Student: One target phenylalanine touches two helices of our starting design, a 67-residue minibinder. The target is an archaeal RNA 2',3'-cyclic phosphodiesterase.

Target sequence: MLRSFIAIDVEKTDKIEKFWKEVSEAGADLKMVEMENLHITLKFLGSTDEKKIDEIESVMRKSIKGMQPFVVKLRGVGFFPNERKIRVIWIGIEDEGKLAKIAKDMEEGLARIGFSREEKEFSPHLTIARVKSQRKKENLLRIIDKYRRFEFGEIEVSNIRLKKSELTPKGPIYTTLREVKLG

Starting binder: MPEYVPSPVMEELDHILADYLADGGDIKDFKEYALKNYGDFDEMAKEFSSGKYSFEDNVDFLLEELR

Here is the predicted structure of the unmutated complex.
């Protein structure tokens, strides 16, 4: 058994890095997502039987069948779970239907091979930081408000990847197990 | 096992556990630590599961998966 998720890897840009650095310098108690680890999660699988990896790849391939590479817009920032307790800071993704369709089709296919459906609608985002305590969260809220409608640009979605997540004392190590390409 | 709906909470619990262990935490104390310090995820856990699973349930699922 390993831990896995399905994602789109995101290359850093100057605009993403600008927001990332402001957050990292806010004086809050944070763990930043390393630039090489930036991604948009499509489905978190958690505990994954290695014997199912071929079936997972088949579901991934079916979910993008017939699709050409496409562009999504990175716009605005937010956090969850709520303003009283900020735990995750993210960049918003404007999905014009294709990303949501991939996620929905994939979730349906994964359910057939034993992975449970989510009951809440898909909501893609790009996590840039995790918050370890509420110390100086007002500094974070100021930065979030500054970037509320900021346009980070566009990214091209040309593949999706099944990622292995390994928990280490120095943070997670992500390894690509499978990749399927659009087009 | 009961039908479980994966959520962003379970993904975040992976990172919370990793940080806890890296800081010298003992896995057998993790549940108490998570509930005390990250109970703010409870509303989100319930929302994603239509009220079916609490944050505590998600912690229990994680610890069971790691056995």
């Amino acid at each position: 058994m390993l831990r896995s998720f399905i994602a789109i890897d995101v290359e850093k840009t100057d605009k993403i890095e600008k927001f990332w650095k402001e957050v990292s310098e806010a004086g809050a108690d944070l763990k930043m997502v390393e630039m090489e680890n930036l991604h948009i999660t499509l489905k978190f699988l958690g505990s994954t039987d290695e014997k199912k990896i071929d079936e997972i790849e088949s579901v991934m391939r079916k979910s993008i069948k017939g699709m050409q590479p496409f562009v999504v817009k990175l716009r605005g920032v937010g956090f969850f779970p709520n303003e009283r307790k900020i735990r995750v800071i993210w960049i918003g993704i404007e999905d014009e239907g294709k990303l949501a369709k991939i996620a929905k089709d994939m979730e349906e296919g994964l359910a057939r091979i034993g992975f449970s459906r989510e009951e809440k609608e898909f909501s893609p985002h790009l996590t840039i930081a995790r918050v370890k305590s509420q110390r100086k969260k007002e500094n974070l809220l100021r930065i979030i408000d500054k970037y509320r409608r900021f346009e980070f640009g566009e990214i091209e979605v040309s593949n999706i990847r099944l990622k292995k997540s390994e928990l280490t004392p120095k943070g997670p190590i992500y390894t690509t197990l499978r990749e399927v390409k659009l087009g | 096992m009961p039908e479980y709906v994966p959520s962003p909470v379970m993904e975040e619990l992976d990172h919370i556990l990793a940080d806890y262990l890296a800081d010298g935490g003992d896995i057998k104390d993790f549940k108490e630590y998570a509930l005390k310090n990250y109970g703010d995820f409870d509303e989100m856990a319930k929302e994603f599961s239509s009220g079916k699973y609490s944050f505590e349930d998600n912690v229990d699922f994680l610890l069971e998966e790691l056995r």

How do they fit together?

Tutor: That residue is F80. Binder helix 1 runs past it and target F44, pairing acidic side chains with target R3, K31 and R130, while helix 2 meets target F80 and R87. All structures and binding outcomes here are computed predictions, not laboratory measurements. Each trial is compared with the baseline, the best design so far.

Student: Is L62I harmful or helpful to the complex?

Tutor: Neither; it is predicted to be roughly neutral. Both side chains only graze target R3 from helix 3. The pose shifts without benefit, so leucine stays.

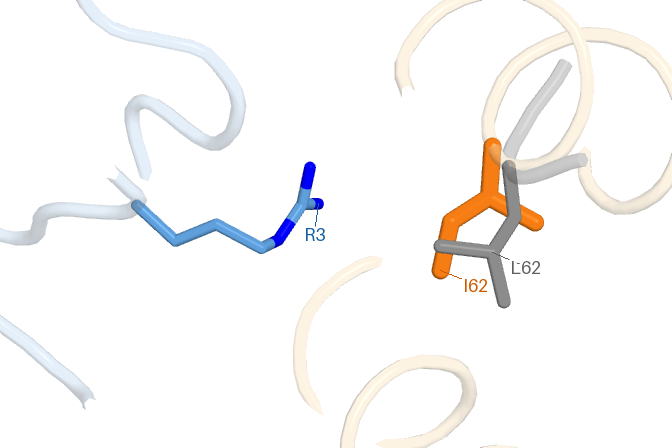
L62I near target R3, with the old side chain gray, the new one orange and target residues blue. Dashes in these pictures mark polar contacts in a single prediction; some don't hold up in repeat predictions, and the text doesn't count them.

Student: Say we introduce D14E/E47L. Gain, loss, or no real change?

Tutor: A large predicted loss. In helix 1, the longer E14 keeps the salt bridge to target R3 and reaches target F44 and L167. In helix 2, L47 forfeits a salt bridge to target K120, and binder F41 leaves target F80 and P81. Either mutation could be responsible, and neither is kept.

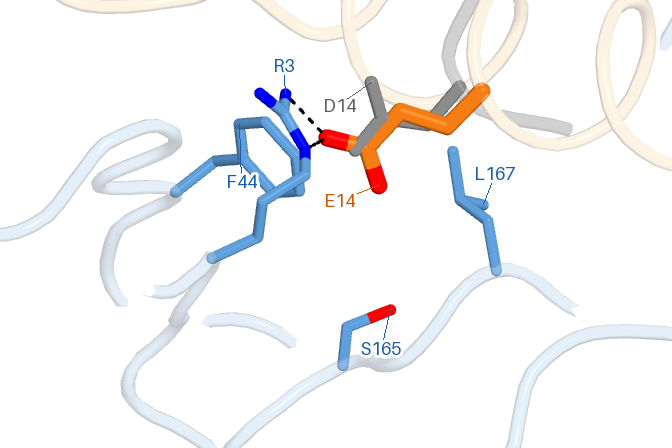
D14E beside target R3, F44, S165 and L167.

Student: What would you expect from M44Y?

Tutor: Expect roughly unchanged binding. Methionine and tyrosine both rest against target F80 from helix 2, so the ring apparently fits without adding anything. Methionine stays.

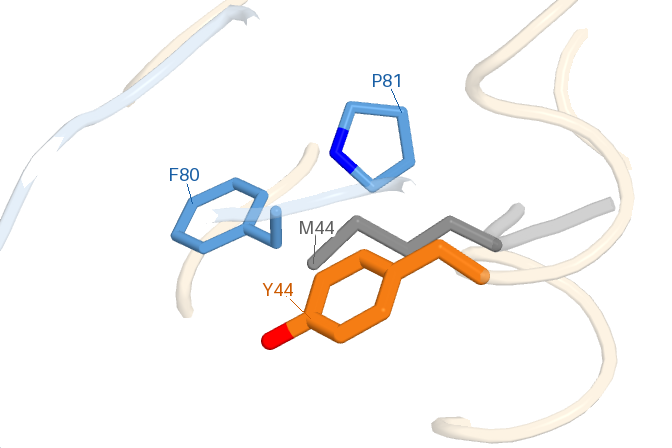
M44Y beside target F80 and P81.

Student: Does the E3K/F48R variant hold on more tightly?

Tutor: Seemingly yes, as modelled, and it becomes the baseline. In helix 2, R48 still lies against target K120 but adds a salt bridge to target E118, which phenylalanine cannot make. Binder S7 gains a backbone hydrogen bond to that glutamate, and binder D14 meets target F44. Loop position 3 only brushes target S116 either way. The new charge pair is a plausible explanation, but this trial cannot separate the mutations.

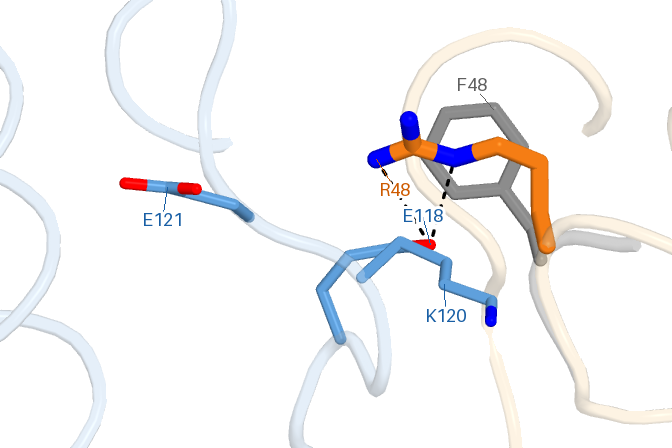
F48R beside target E118, K120 and E121.

Student: Compare D23F with the baseline: which binds more tightly?

Tutor: The baseline, by a wide predicted margin. Binder D23, in helix 1, has no consistent target contact here, yet with phenylalanine the binder cannot be placed reliably. The contacts do not explain why.

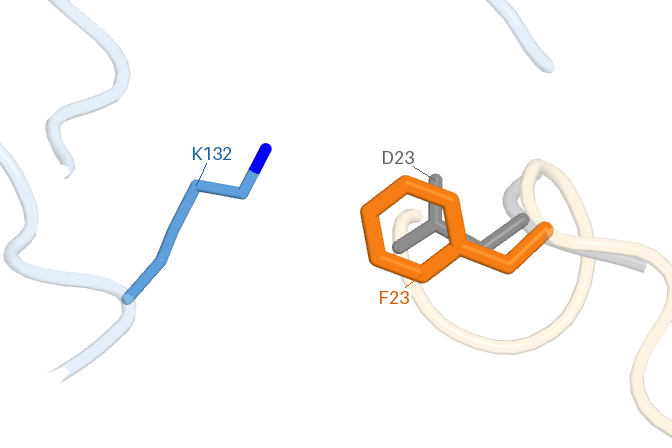
D23F near target K132.

Student: What does S49K do to binding?

Tutor: It greatly weakens predicted binding. Serine in helix 2 skims target E119; lysine skims that residue and target K120, and the pose shifts. Extra bulk or repulsion between the lysines might be responsible, though such faint contacts are thin evidence.

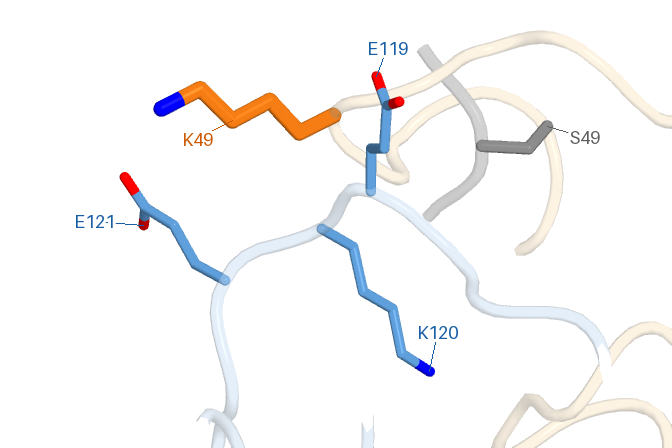
S49K near target E119, K120 and E121, with the old binder laid onto the new pose.

Student: Is H15D harmful or helpful?

Tutor: Very harmful, the prediction says. Histidine in helix 1 leans on target R130, whereas aspartate leaves no trustworthy bound arrangement. An acid near arginine sounds attractive, but it removes the ring and may crowd negative charge among binder E11, E12, D14 and D19.

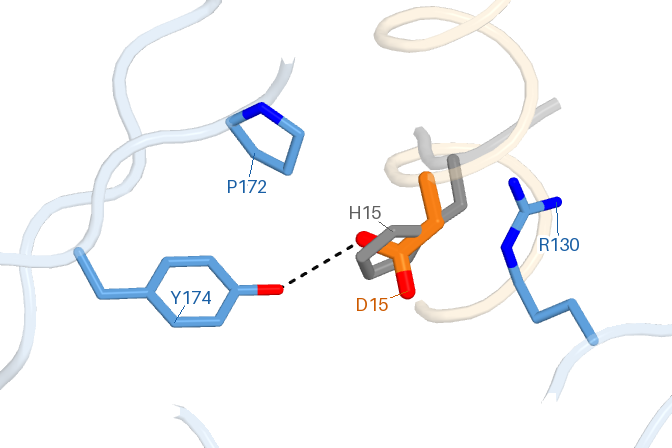
H15D near target R130, P172 and Y174.

Student: Say we put in V5P. Gain, loss, or no real change?

Tutor: No real computed change. This loop valine hardly reaches target S116, while proline nestles against target S116, R117 and E118. Binder S7 loses its backbone hydrogen bond to target E118, perhaps cancelling the benefit. Valine stays.

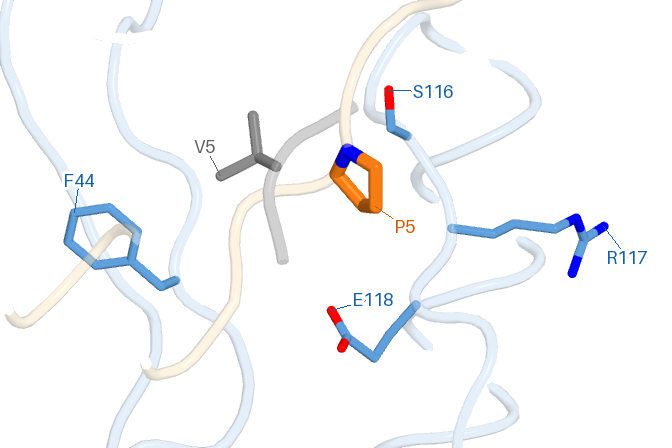
V5P near target F44, S116, R117 and E118.

Student: What would you expect from M44I?

Tutor: Expect weaker binding, likely. Isoleucine touches target P81 as well as F80, but binder S7 and E11 lose hydrogen bonds to target E118 and T41, and binder D14 trades target F44 for L167. Since tyrosine is tolerated here, the trouble may be isoleucine's branching next to the helix backbone rather than its size.

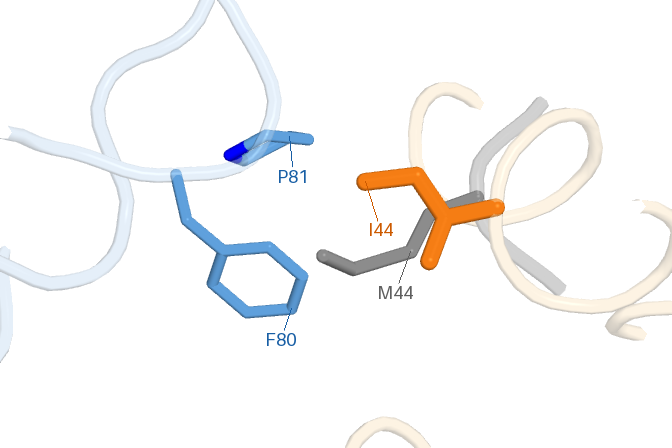
M44I beside target F80 and P81.

Student: Does the K52R variant hold on more tightly?

Tutor: Seemingly not; its modelled grip stays similar. Both loop residues form a salt bridge with target E119, suggesting either positive group serves. Lysine stays.

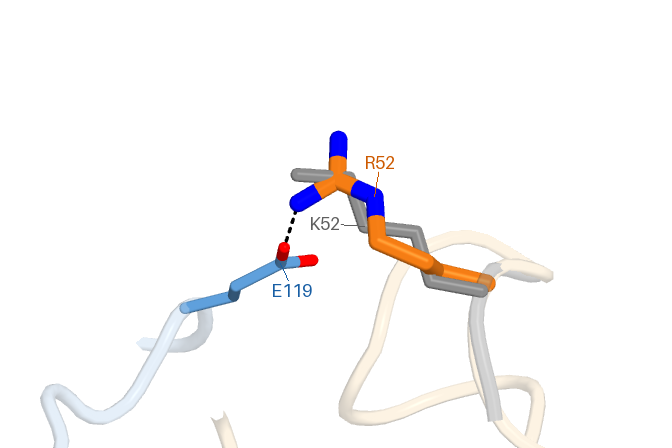
K52R beside target E119.

Student: Which binds more tightly, P8I or the baseline?

Tutor: The P8I variant is predicted to, so the mutation is carried forward. Proline in helix 1 contacts target F80, while isoleucine spans target F80 and H125. Its hydrophobic side chain probably covers those rings better, and removing proline may also suit the helix.

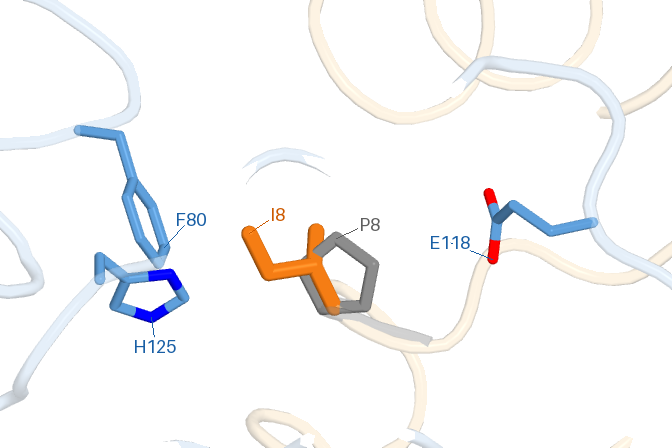
P8I beside target F80, E118 and H125.

Student: What does Y20H do to binding?

Tutor: It strengthens predicted binding and joins the baseline. Neither residue at this helix 1 position touches the target consistently, so the contacts leave the gain unexplained.

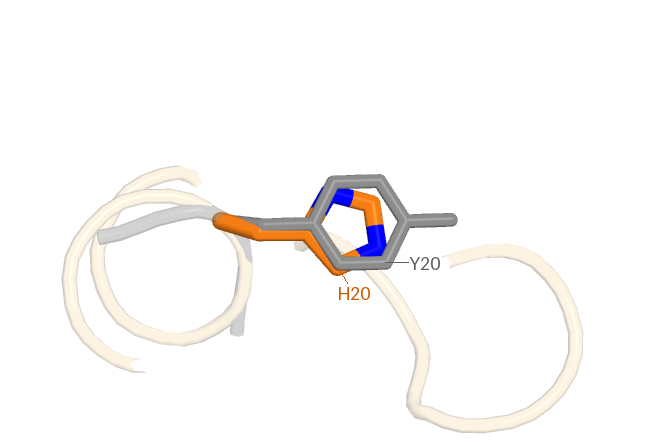
Y20H, with no target residue close enough to draw.

Student: Is D14Y/E65H harmful or helpful?

Tutor: Strongly harmful in the prediction. Binder D14 in helix 1 and E65 in helix 3 both form salt bridges with target R3. Tyrosine still touches target R3 and F44 but carries no charge, and histidine loses hold of target R3 and S47. Removing both acids from that arginine is the likely cost, though each mutation's share is unknown.

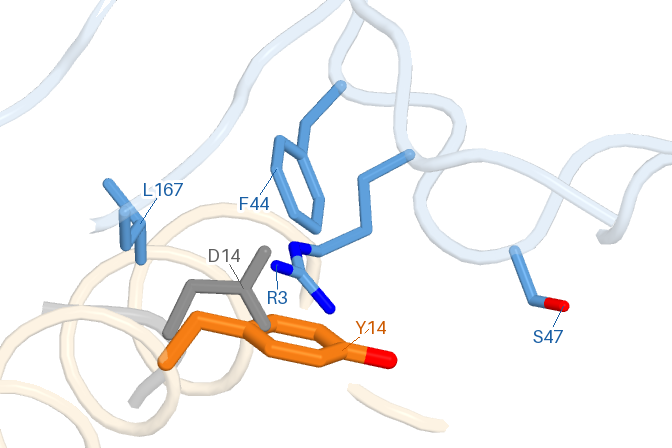
D14Y near target R3, F44, S47 and L167.

Student: Say we introduce L62Y. Gain, loss, or no real change?

Tutor: No real change is predicted. Like leucine and isoleucine, tyrosine scarcely reaches target R3. Binder helix 1 loses some packing against target H125, T41 and F44 without evident cost. Leucine stays.

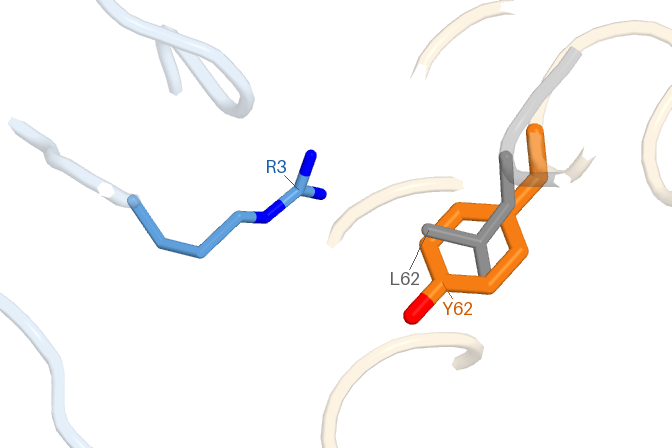
L62Y near target R3.

Student: What would you expect from Y4R/V5P?

Tutor: Expect about the same binding. In the binder's opening loop, Y4 lies along target R117, E118 and E119. Arginine instead touches target S116 and E118 and hydrogen-bonds to the backbones of target L45 and R117. Proline gives up valine's contact with target S116 and only grazes target E118. It looks like an even exchange, and neither mutation is kept.

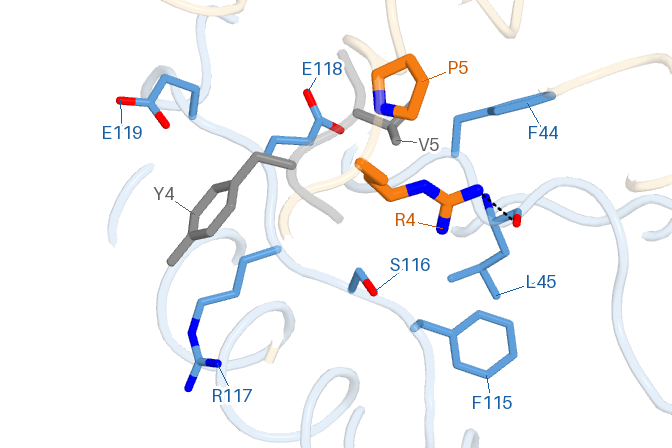
Y4R/V5P near target F44, L45 and the stretch from F115 to E119.

Student: Does the N58S variant hold on more tightly?

Tutor: Seemingly not; its computed grip is similar. Neither residue at this helix 3 position engages the target steadily. Binder E65 gains a hydrogen bond to the backbone of target S47, with no apparent payoff, so asparagine stays.

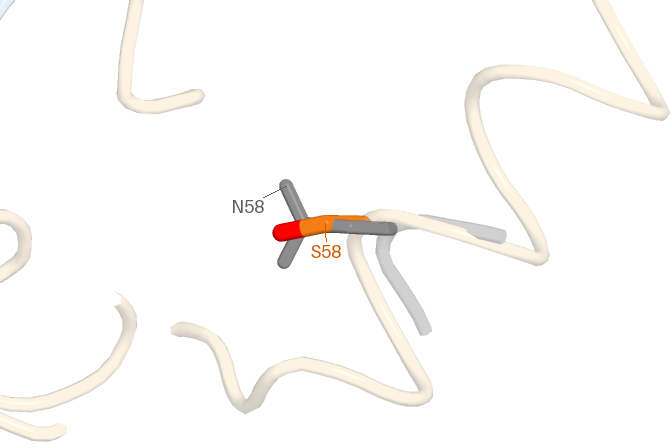
N58S, with no target residue close enough to draw.

Student: Which design comes out best overall?

Tutor: The one carrying E3K/P8I/Y20H/F48R, predicted to bind far better than the start.

Its sequence: MPKYVPSIVMEELDHILADHLADGGDIKDFKEYALKNYGDFDEMAKERSSGKYSFEDNVDFLLEELR

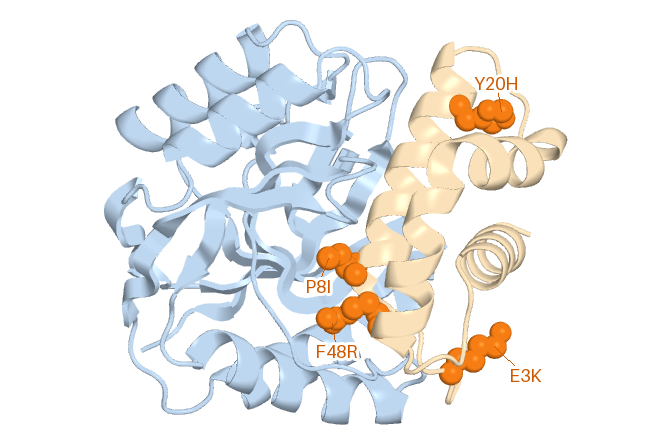
The final complex, with the target pale blue, the binder pale orange and the side chains changed by E3K/P8I/Y20H/F48R as orange spheres.

Student: So what does this target want from a binder?

Tutor: The predictions favor matched charges around a hydrophobic patch. Binder acids meet the target's basic residues: D14 and E65 pair with R3, E12 with R130, D19 with K31, D40 with R87 and, in the final complex, D23 with K132. Target E118 and E119 take positive partners, binder R48 and K52.

Binder I8, F41 and M44 cover target F80, with methionine or tyrosine preferred over isoleucine at 44. Binder M10 and E11 lie on target F44, and binder H15 on target R130. Several of these positions are never mutated, so their roles rest on the modelled structure alone. Histidine is also favored over tyrosine at binder position 20, for unclear reasons.

The predictions argue against removing both acids around target R3, and against D14E/E47L, H15D, D23F and S49K. New contacts alone do not ensure a gain, so weigh them against the salt bridges, hydrogen bonds and packing a mutation disturbs elsewhere.